Fitting a minibinder to an HxlR family regulator

How can a small helical protein cover a surface where oily and aromatic side chains lie among charges and hydroxyls? It must bury the first kind without depriving the second of polar partners. The target here is an HxlR family transcriptional regulator from Ferroglobus, and the binder has 92 residues. All structures and binding effects are computed rather than measured, and may be mistaken.

Target sequence: MNTTKPFSIAAEILAKKWSLIIVHLLIDGEKRFSELEKSIKDISPKVLSLTLFTLQKYGIVEREVETTSPIKVKYKLTEKGRELAKIVEEIREWSERWSNF

Starting binder: MSLKELARLYLKVFKSGDEEGMDELIELLGQEAAMEYVRKKEENGEEVDEEEIKELISKAFSIAEIYYSGKFSEEDEEEAEEVIKEIIEIIQ

Predicted starting complex, target first:
């Protein structure tokens, strides 16, 4: 029996450096691509886009496009993404508890 | 939105020299191209190559380099059109 298979999707999501932060930032509501970029120090727009694509591919976020002028691209958590966000919050709290050691 | 509609909208914005919305449009182009690539792989029962996704998104962002060169010349427009054609060819 392969004990690693249940972790495959989670490993792909969590291996992206910024996945946890992006999920965390979306807890309070949808955000534009530009808002996410400004909120994450040192992320390039290419890396942000690649990470959002992975999150979207696995059903964690969804994209909404307003084709007005200017065009607006927004991201929000899906229901599946909100479940992941609870786990992300526990990870963040754990990290904070150990950050002073 | 179809990639054809997106490409036409992109060229319109690029030609106008309107910087507002260009970053969003470039990001949207890369995302729609990558999603279409994945959709076609899934339809054919083929595995997705993550390097192809990376290349599609990177090609879309290479258009930003052309756009923010600040020239908006016919040569820049033609170069951006070639990148869009390359993206479409990868997806087929």
């Amino acid at each position: 029996m392969n004990t690693t298979k249940p972790f495959s999707i989670a490993a792909e999501i969590l291996a992206k450096k910024w996945s946890l932060i992006i999920v965390h930032l979306l807890i309070d509501g949808e955000k534009r691509f530009s808002e996410l970029e400004k909120s994450i120090k040192d992320i390039s727009p290419k890396v942000l886009s690649l990470t959002l694509f992975t999150l979207q591919k696995y059903g964690i976020v969804e994209r909404e496009v307003e084709t007005t002028s200017p065009i607006k691209v927004k991201y929000k958590l899906t229901e599946k993404g909100r479940e992941l966000a609870k786990i992300v919050e526990e990870i963040r709290e754990w990290s904070e508890r150990w950050s002073n050691f | 939105m179809s990639l054809k509609e997106l490409a036409r909208l992109y060229l319109k914005v690029f030609k106008s020299g309107d910087e507002e919305g260009m970053d969003e449009l470039i990001e949207l182009l890369g995302q729609e191209a990558a999603m279409e690539y994945v959709r076609k792989k899934e339809e054919n029962g083929e595995e997705v190559d993550e390097e192809e996704i990376k290349e599609l998104i990177s090609k879309a962002f290479s258009i930003a380099e052309i756009y923010y060169s600040g020239k908006f010349s016919e040569e820049d427009e033609e170069e951006a059109e070639e990148v869009i054609k390359e993206i479409i060819e990868i997806i087929q």

Mutations are always in the binder. Each mutant is compared with its parent, the best design so far.

1. What follows from changing glutamate 20 to phenylalanine, leucine 25 to asparagine and serine 58 to glutamine? Predicted binding is far weaker, with no reliable pose. The parent's Glu20 and Leu25 rest on the target's loop residues Pro70 and Ile71, while Ser58 grazes target Lys46. A polar residue at 25 may suit Ile71 poorly.

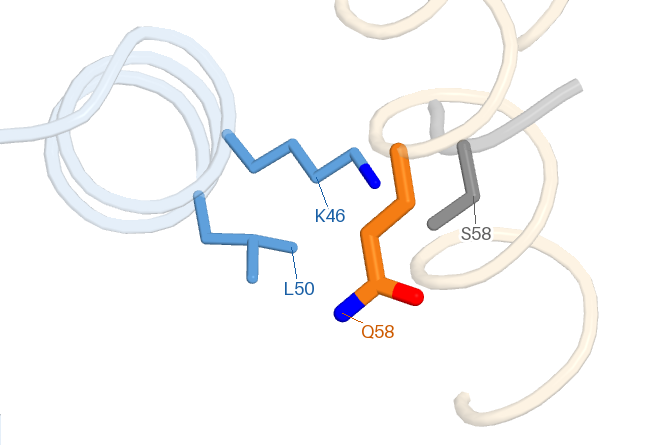
Serine 58 to glutamine near target Lys46 and Leu50, with the old side chain gray, the new one orange and target residues blue. Only one of the repeated predictions is pictured each time, with dashes for its possible hydrogen bonds; the text counts only contacts that most of the models share.

2. What about glutamate 24 to asparagine with glutamate 32 to glutamine? Predicted binding weakens. These second-helix acids form salt bridges with target Arg32 and Arg63, respectively. The neutral amides lose both, a likely cost, although Asn24 hydrogen-bonds to the backbone of target Ile71.

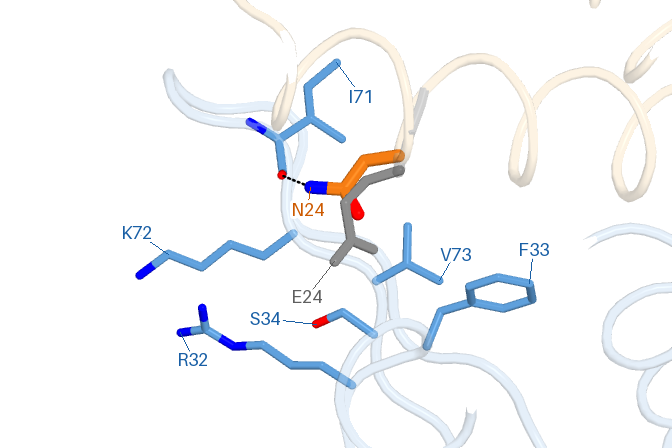
Glutamate 24 to asparagine near target Arg32, Ile71 and Val73.

3. How does glutamate 24 to serine fare with alanine 34 to tryptophan? Predicted binding falls sharply, and no convincing complex forms. Serine cannot replace the salt bridge to target Arg32, and tryptophan may crowd target Phe53, against which the small Ala34 sits.

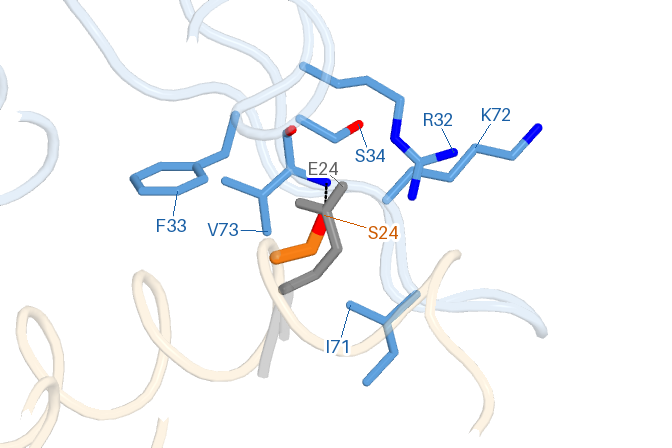
Glutamate 24 to serine near target Arg32 and Val73.

4. What do glutamine 31 to leucine and valine 48 to alanine do? They make predicted binding much weaker and leave the pose uncertain. Binder Gln31 hydrogen-bonds to target Ser49 and Gln56, which a leucine side chain cannot do. Val48, in a loop, has no steady target contact, so position 31 is the likelier cause.

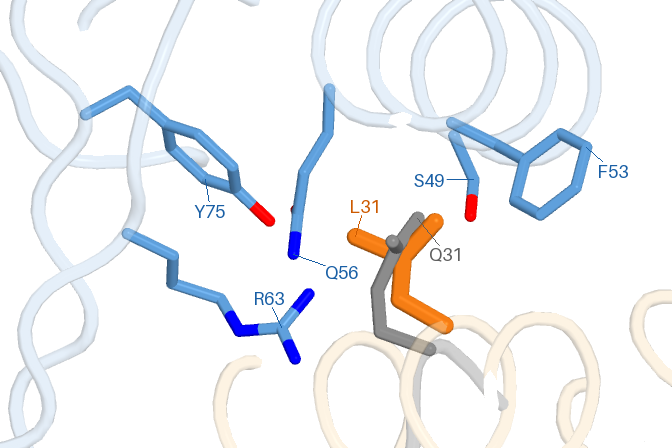
Glutamine 31 to leucine near target Ser49, Phe53 and Gln56.

5. What comes of leucine 9 to tyrosine, glutamate 27 to glutamine and alanine 34 to glutamate? Predicted binding is far weaker, without a dependable pose. The parent's Leu9 touches target Ile71, Glu27 hydrogen-bonds to target Ser49 and Tyr75, and Ala34 meets target Phe53. A charge against that ring could be costly, but no mutation is isolated.

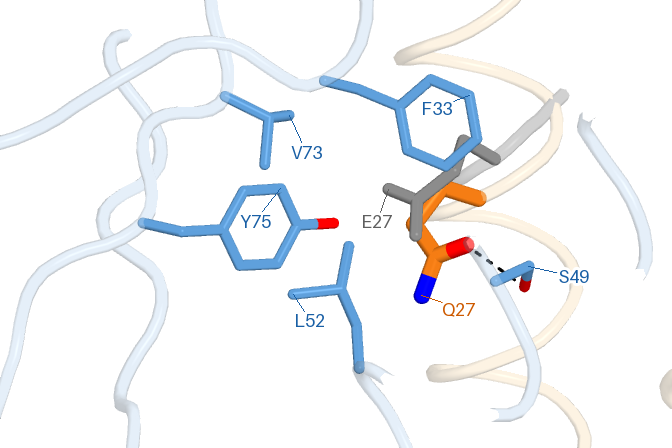
Glutamate 27 to glutamine near target Phe33, Ser49 and Tyr75.

6. And glutamate 20 to aspartate with phenylalanine 61 to methionine? The result is weaker predicted binding. The shorter Asp20 loses target Pro70. In the third helix, Phe61 covers target Pro45, Lys46 and Ser49, whereas methionine reaches only Pro45. Either loss could matter.

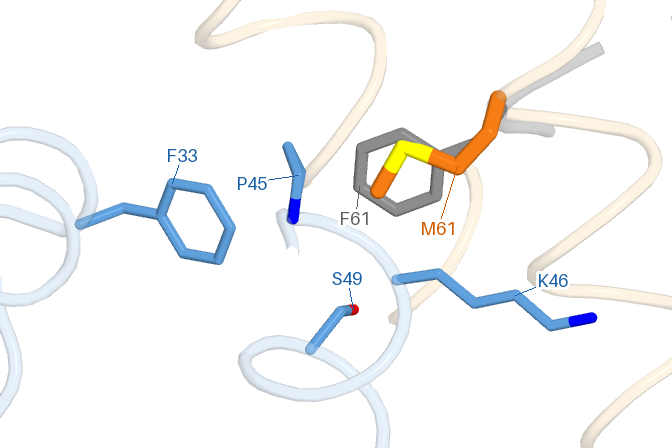
Phenylalanine 61 to methionine near target Pro45, Lys46 and Ser49.

7. What happens with valine 13 to alanine and isoleucine 57 to phenylalanine? Predicted binding is stronger, and this mutant becomes the parent. Position 13 makes no steady contact either way. Phe57 keeps isoleucine's contacts with target Ser49 and Leu50 and adds Phe53, so aromatic packing plausibly helps. Binder Glu20 also trades target Pro70 for a salt bridge with Arg32.

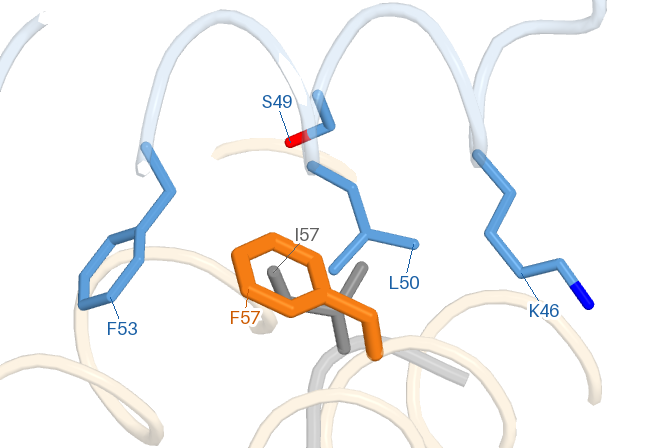
Isoleucine 57 to phenylalanine near target Ser49, Leu50 and Phe53.

8. What of glutamate 27 to phenylalanine, methionine 35 to leucine and lysine 41 to arginine? Predicted binding strengthens, and all three are carried forward. Phe27 gives up glutamate's side-chain hydrogen bonds but lies against target Phe33, Pro45, Lys46 and Ser49. Where Met35 only brushes the target, Leu35 nestles against its Phe53, Gln56 and Lys57. Position 41 stays off the interface. Better nonpolar burial at 27, 35 or both probably explains the gain.

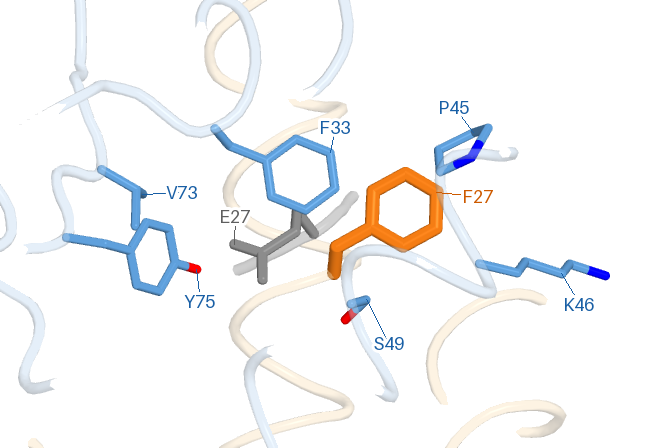
Glutamate 27 to phenylalanine near target Phe33, Pro45 and Ser49.

9. How do phenylalanine 27 to tryptophan and phenylalanine 61 to glutamate compare with the parent? Predicted binding is about the same, so the parent stays. Trp27 keeps the same contacts, suggesting room for a larger ring. Glu61 replaces packing on target Lys46 with a salt bridge.

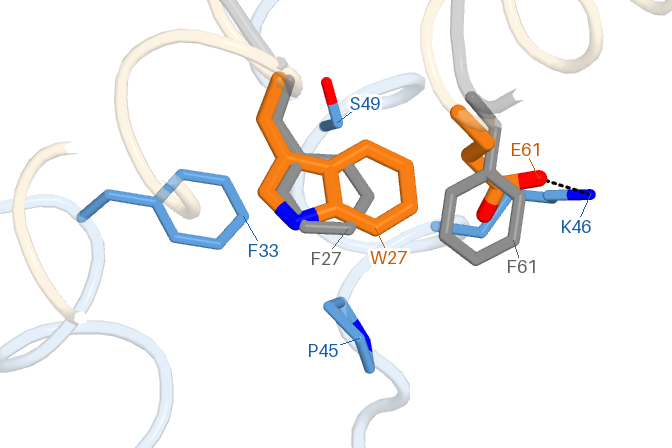
Phenylalanine 27 to tryptophan and phenylalanine 61 to glutamate near target Phe33 and Lys46.

10. What results from aspartate 18 to glutamate, phenylalanine 27 to leucine and phenylalanine 61 to valine? Predicted binding is much weaker, and the pose becomes unreliable. The parent's Asp18 hydrogen-bonds to the backbone of target Ile71, which a longer side chain might disturb. Both rings near target Lys46 also give way to smaller groups that probably cover less surface.

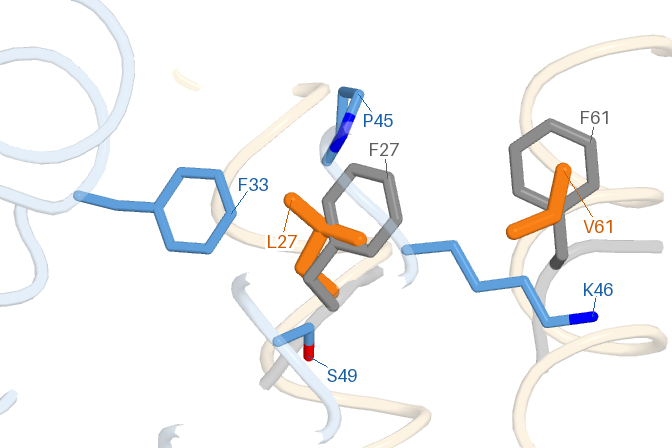
Phenylalanine 27 to leucine and phenylalanine 61 to valine near target Phe33 and Lys46.

11. What is the effect of leucine 9 to valine with leucine 35 to valine? Predicted binding drops steeply, with no trustworthy pose. Leu9 touches target Thr67 and Ile71, and Leu35 touches target Phe53, Gln56 and Lys57. Valine is shorter and less suited to helices, and may fall short at 35.

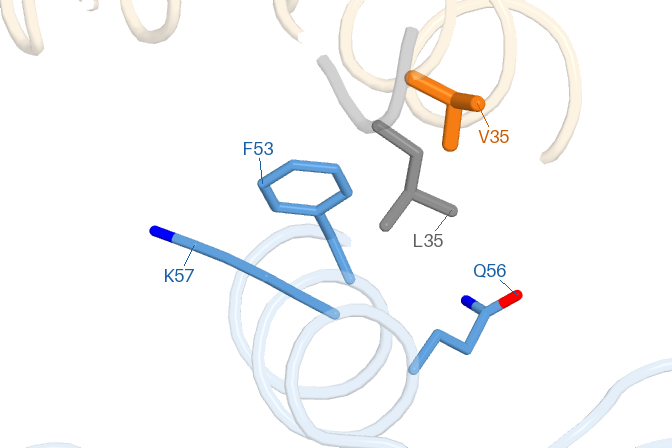
Leucine 35 to valine near target Phe53, Gln56 and Lys57.

12. What about glutamine 31 to tryptophan with glutamate 32 to leucine? Far weaker binding is predicted, with no settled pose. Gln31 hydrogen-bonds to target Ser49, Gln56 and Tyr75, and Glu32 pairs with target Arg63. Hydrophobic replacements would probably leave these polar groups short of partners.

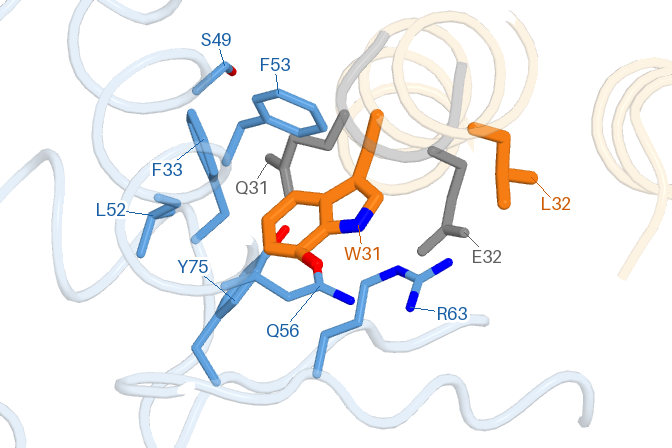
Glutamine 31 to tryptophan and glutamate 32 to leucine near target Gln56, Arg63 and Tyr75.

13. How do leucine 28 to alanine and leucine 29 to isoleucine fare? They give stronger predicted binding and a new parent. Like leucine, Ala28 touches target Arg63 and Val73, while position 29 has no steady contact. Binder Leu25 now reaches Val73, and Gln31 gains hydrogen bonds to target Arg63 and the Ser49 backbone. Less bulk may let the helix settle closer to the target's strands.

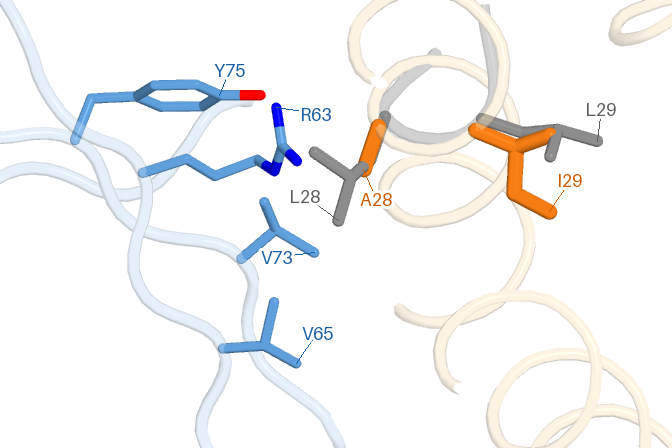
Leucine 28 to alanine and leucine 29 to isoleucine near target Arg63 and Val73.

14. What follows from lysine 12 to leucine and glutamine 31 to glutamate? Predicted binding barely changes, and neither is kept. Leu12 loses lysine's contacts with target Thr67 and Ile71. Glu31 keeps hydrogen bonds to the side chains of target Ser49, Gln56 and Tyr75 and forms a salt bridge with Arg63, though it loses the Ser49 backbone and Phe53. Gains and losses may cancel.

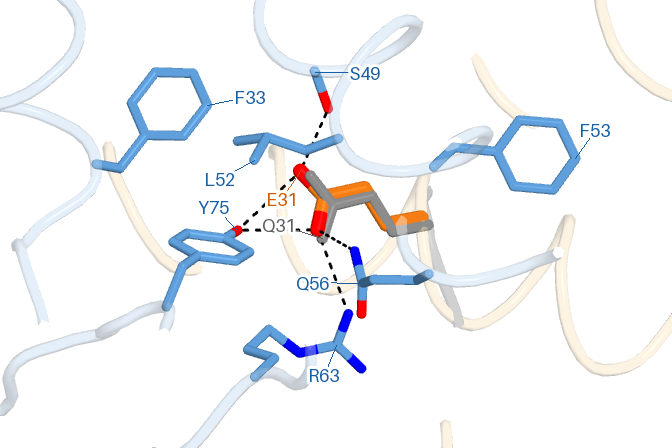
Glutamine 31 to glutamate near target Ser49, Gln56 and Arg63.

15. And leucine 9 to valine, glutamine 31 to glutamate and lysine 54 to glutamate together? Predicted binding holds level, so the parent remains. Glu31 again pairs with target Arg63, and Glu54 reaches target Lys46, which Lys54 does not. Val9 preserves leucine's contacts, pointing to position 35 as the likelier problem in mutant 11.

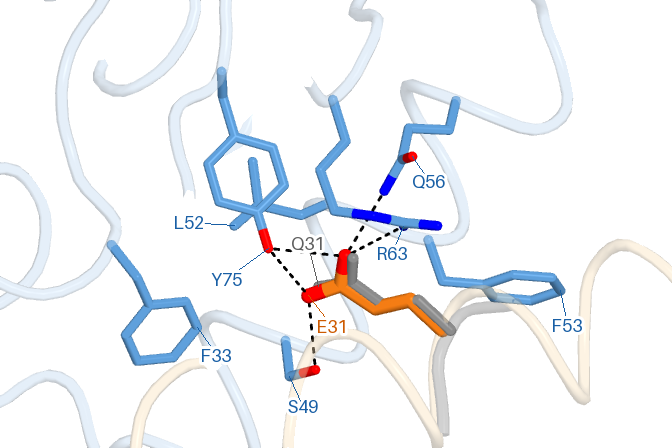
Glutamine 31 to glutamate near target Arg63 and Tyr75.

16. What do leucine 25 to tryptophan and leucine 35 to serine do? Predicted binding weakens greatly, and no credible pose emerges. Leu25 fits against target Ile71 and Val73, where tryptophan may be too large. Serine is probably too small and polar to replace Leu35 against target Phe53.

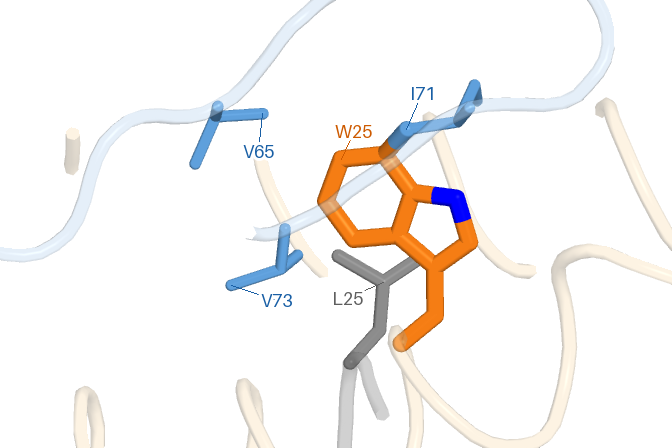
Leucine 25 to tryptophan near target Ile71 and Val73.

17. What comes of glutamate 24 to tryptophan with phenylalanine 27 to serine? Predicted binding is far weaker. Trp24 still touches the target but loses the Arg32 salt bridge and hydrogen bonds to Ser34 and Val73. Ser27 keeps target Phe33 but leaves Pro45 and Lys46. Both losses probably contribute.

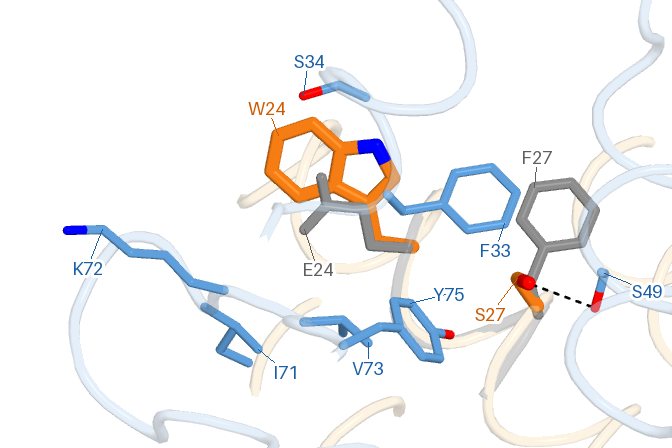
Glutamate 24 to tryptophan and phenylalanine 27 to serine near target Phe33, Ser34 and Val73.

18. What happens with lysine 54 to glutamate, serine 58 to aspartate and phenylalanine 61 to glutamine? Predicted binding is essentially unchanged, and none is retained. Glu54 gains a salt bridge with target Lys46, Asp58 merely grazes it, and Gln61 loses phenylalanine's contact with it. An exposed ion pair may add little because water competes.

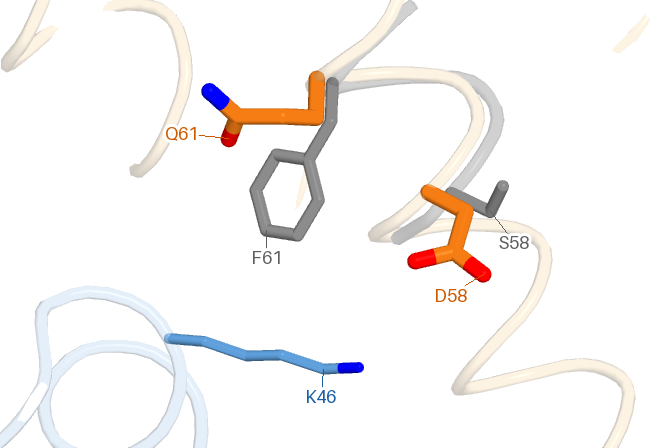
Phenylalanine 61 to glutamine and serine 58 to aspartate near target Lys46.

19. How does methionine 1 to tryptophan fare with phenylalanine 27 to leucine? Weaker binding is predicted. Trp1 keeps target Val65 and adds Thr67, but Leu27 holds only target Phe33, losing Pro45, Lys46 and Ser49. The missing ring is the likelier cause.

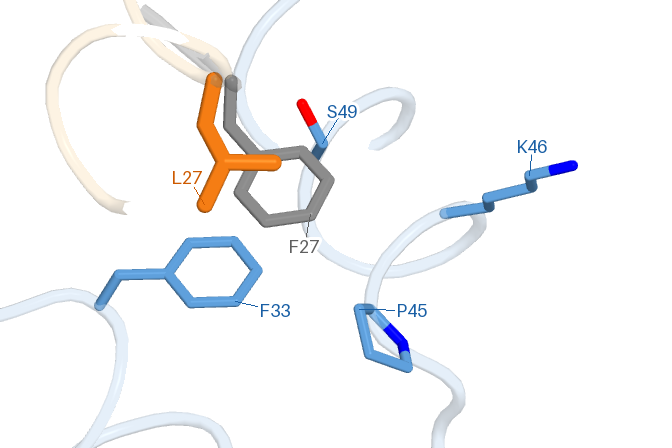
Phenylalanine 27 to leucine near target Phe33, Pro45 and Ser49.

The best design is mutant 13, which also carries the mutations of mutants 7 and 8. Its modelled interface is confident, and its predicted binding is far stronger than the starting binder's.

Final binder: MSLKELARLYLKAFKSGDEEGMDELIFAIGQEAALEYVRKREENGEEVDEEEIKELFSKAFSIAEIYYSGKFSEEDEEEAEEVIKEIIEIIQ

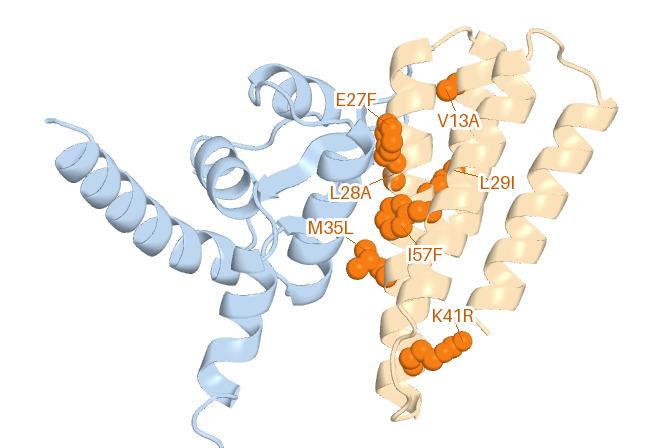
The final complex, with the target pale blue, the binder pale orange and side chains that differ from the start as orange spheres.

What does this target want? Since mutations come in groups, individual preferences are inferences. The binder's second helix carries most of the interface. The predictions favor an aromatic ring at binder position 27 against target Phe33 and Pro45, and Leu35 and Phe57 around target Phe53. They favor small residues at 28 and 34, and leucine at 25 against target Ile71 and Val73.

Among the polar contacts, they favor binder Glu24 and Glu32 facing target Arg32 and Arg63, and glutamine or glutamate at 31 to meet target Ser49, Gln56 and Tyr75. Avoid hydrophobic replacements at these three binder positions, smaller side chains than phenylalanine at 27 or leucine at 35, and added bulk at 25 or 34. Extra acids near target Lys46 bring no clear predicted gain.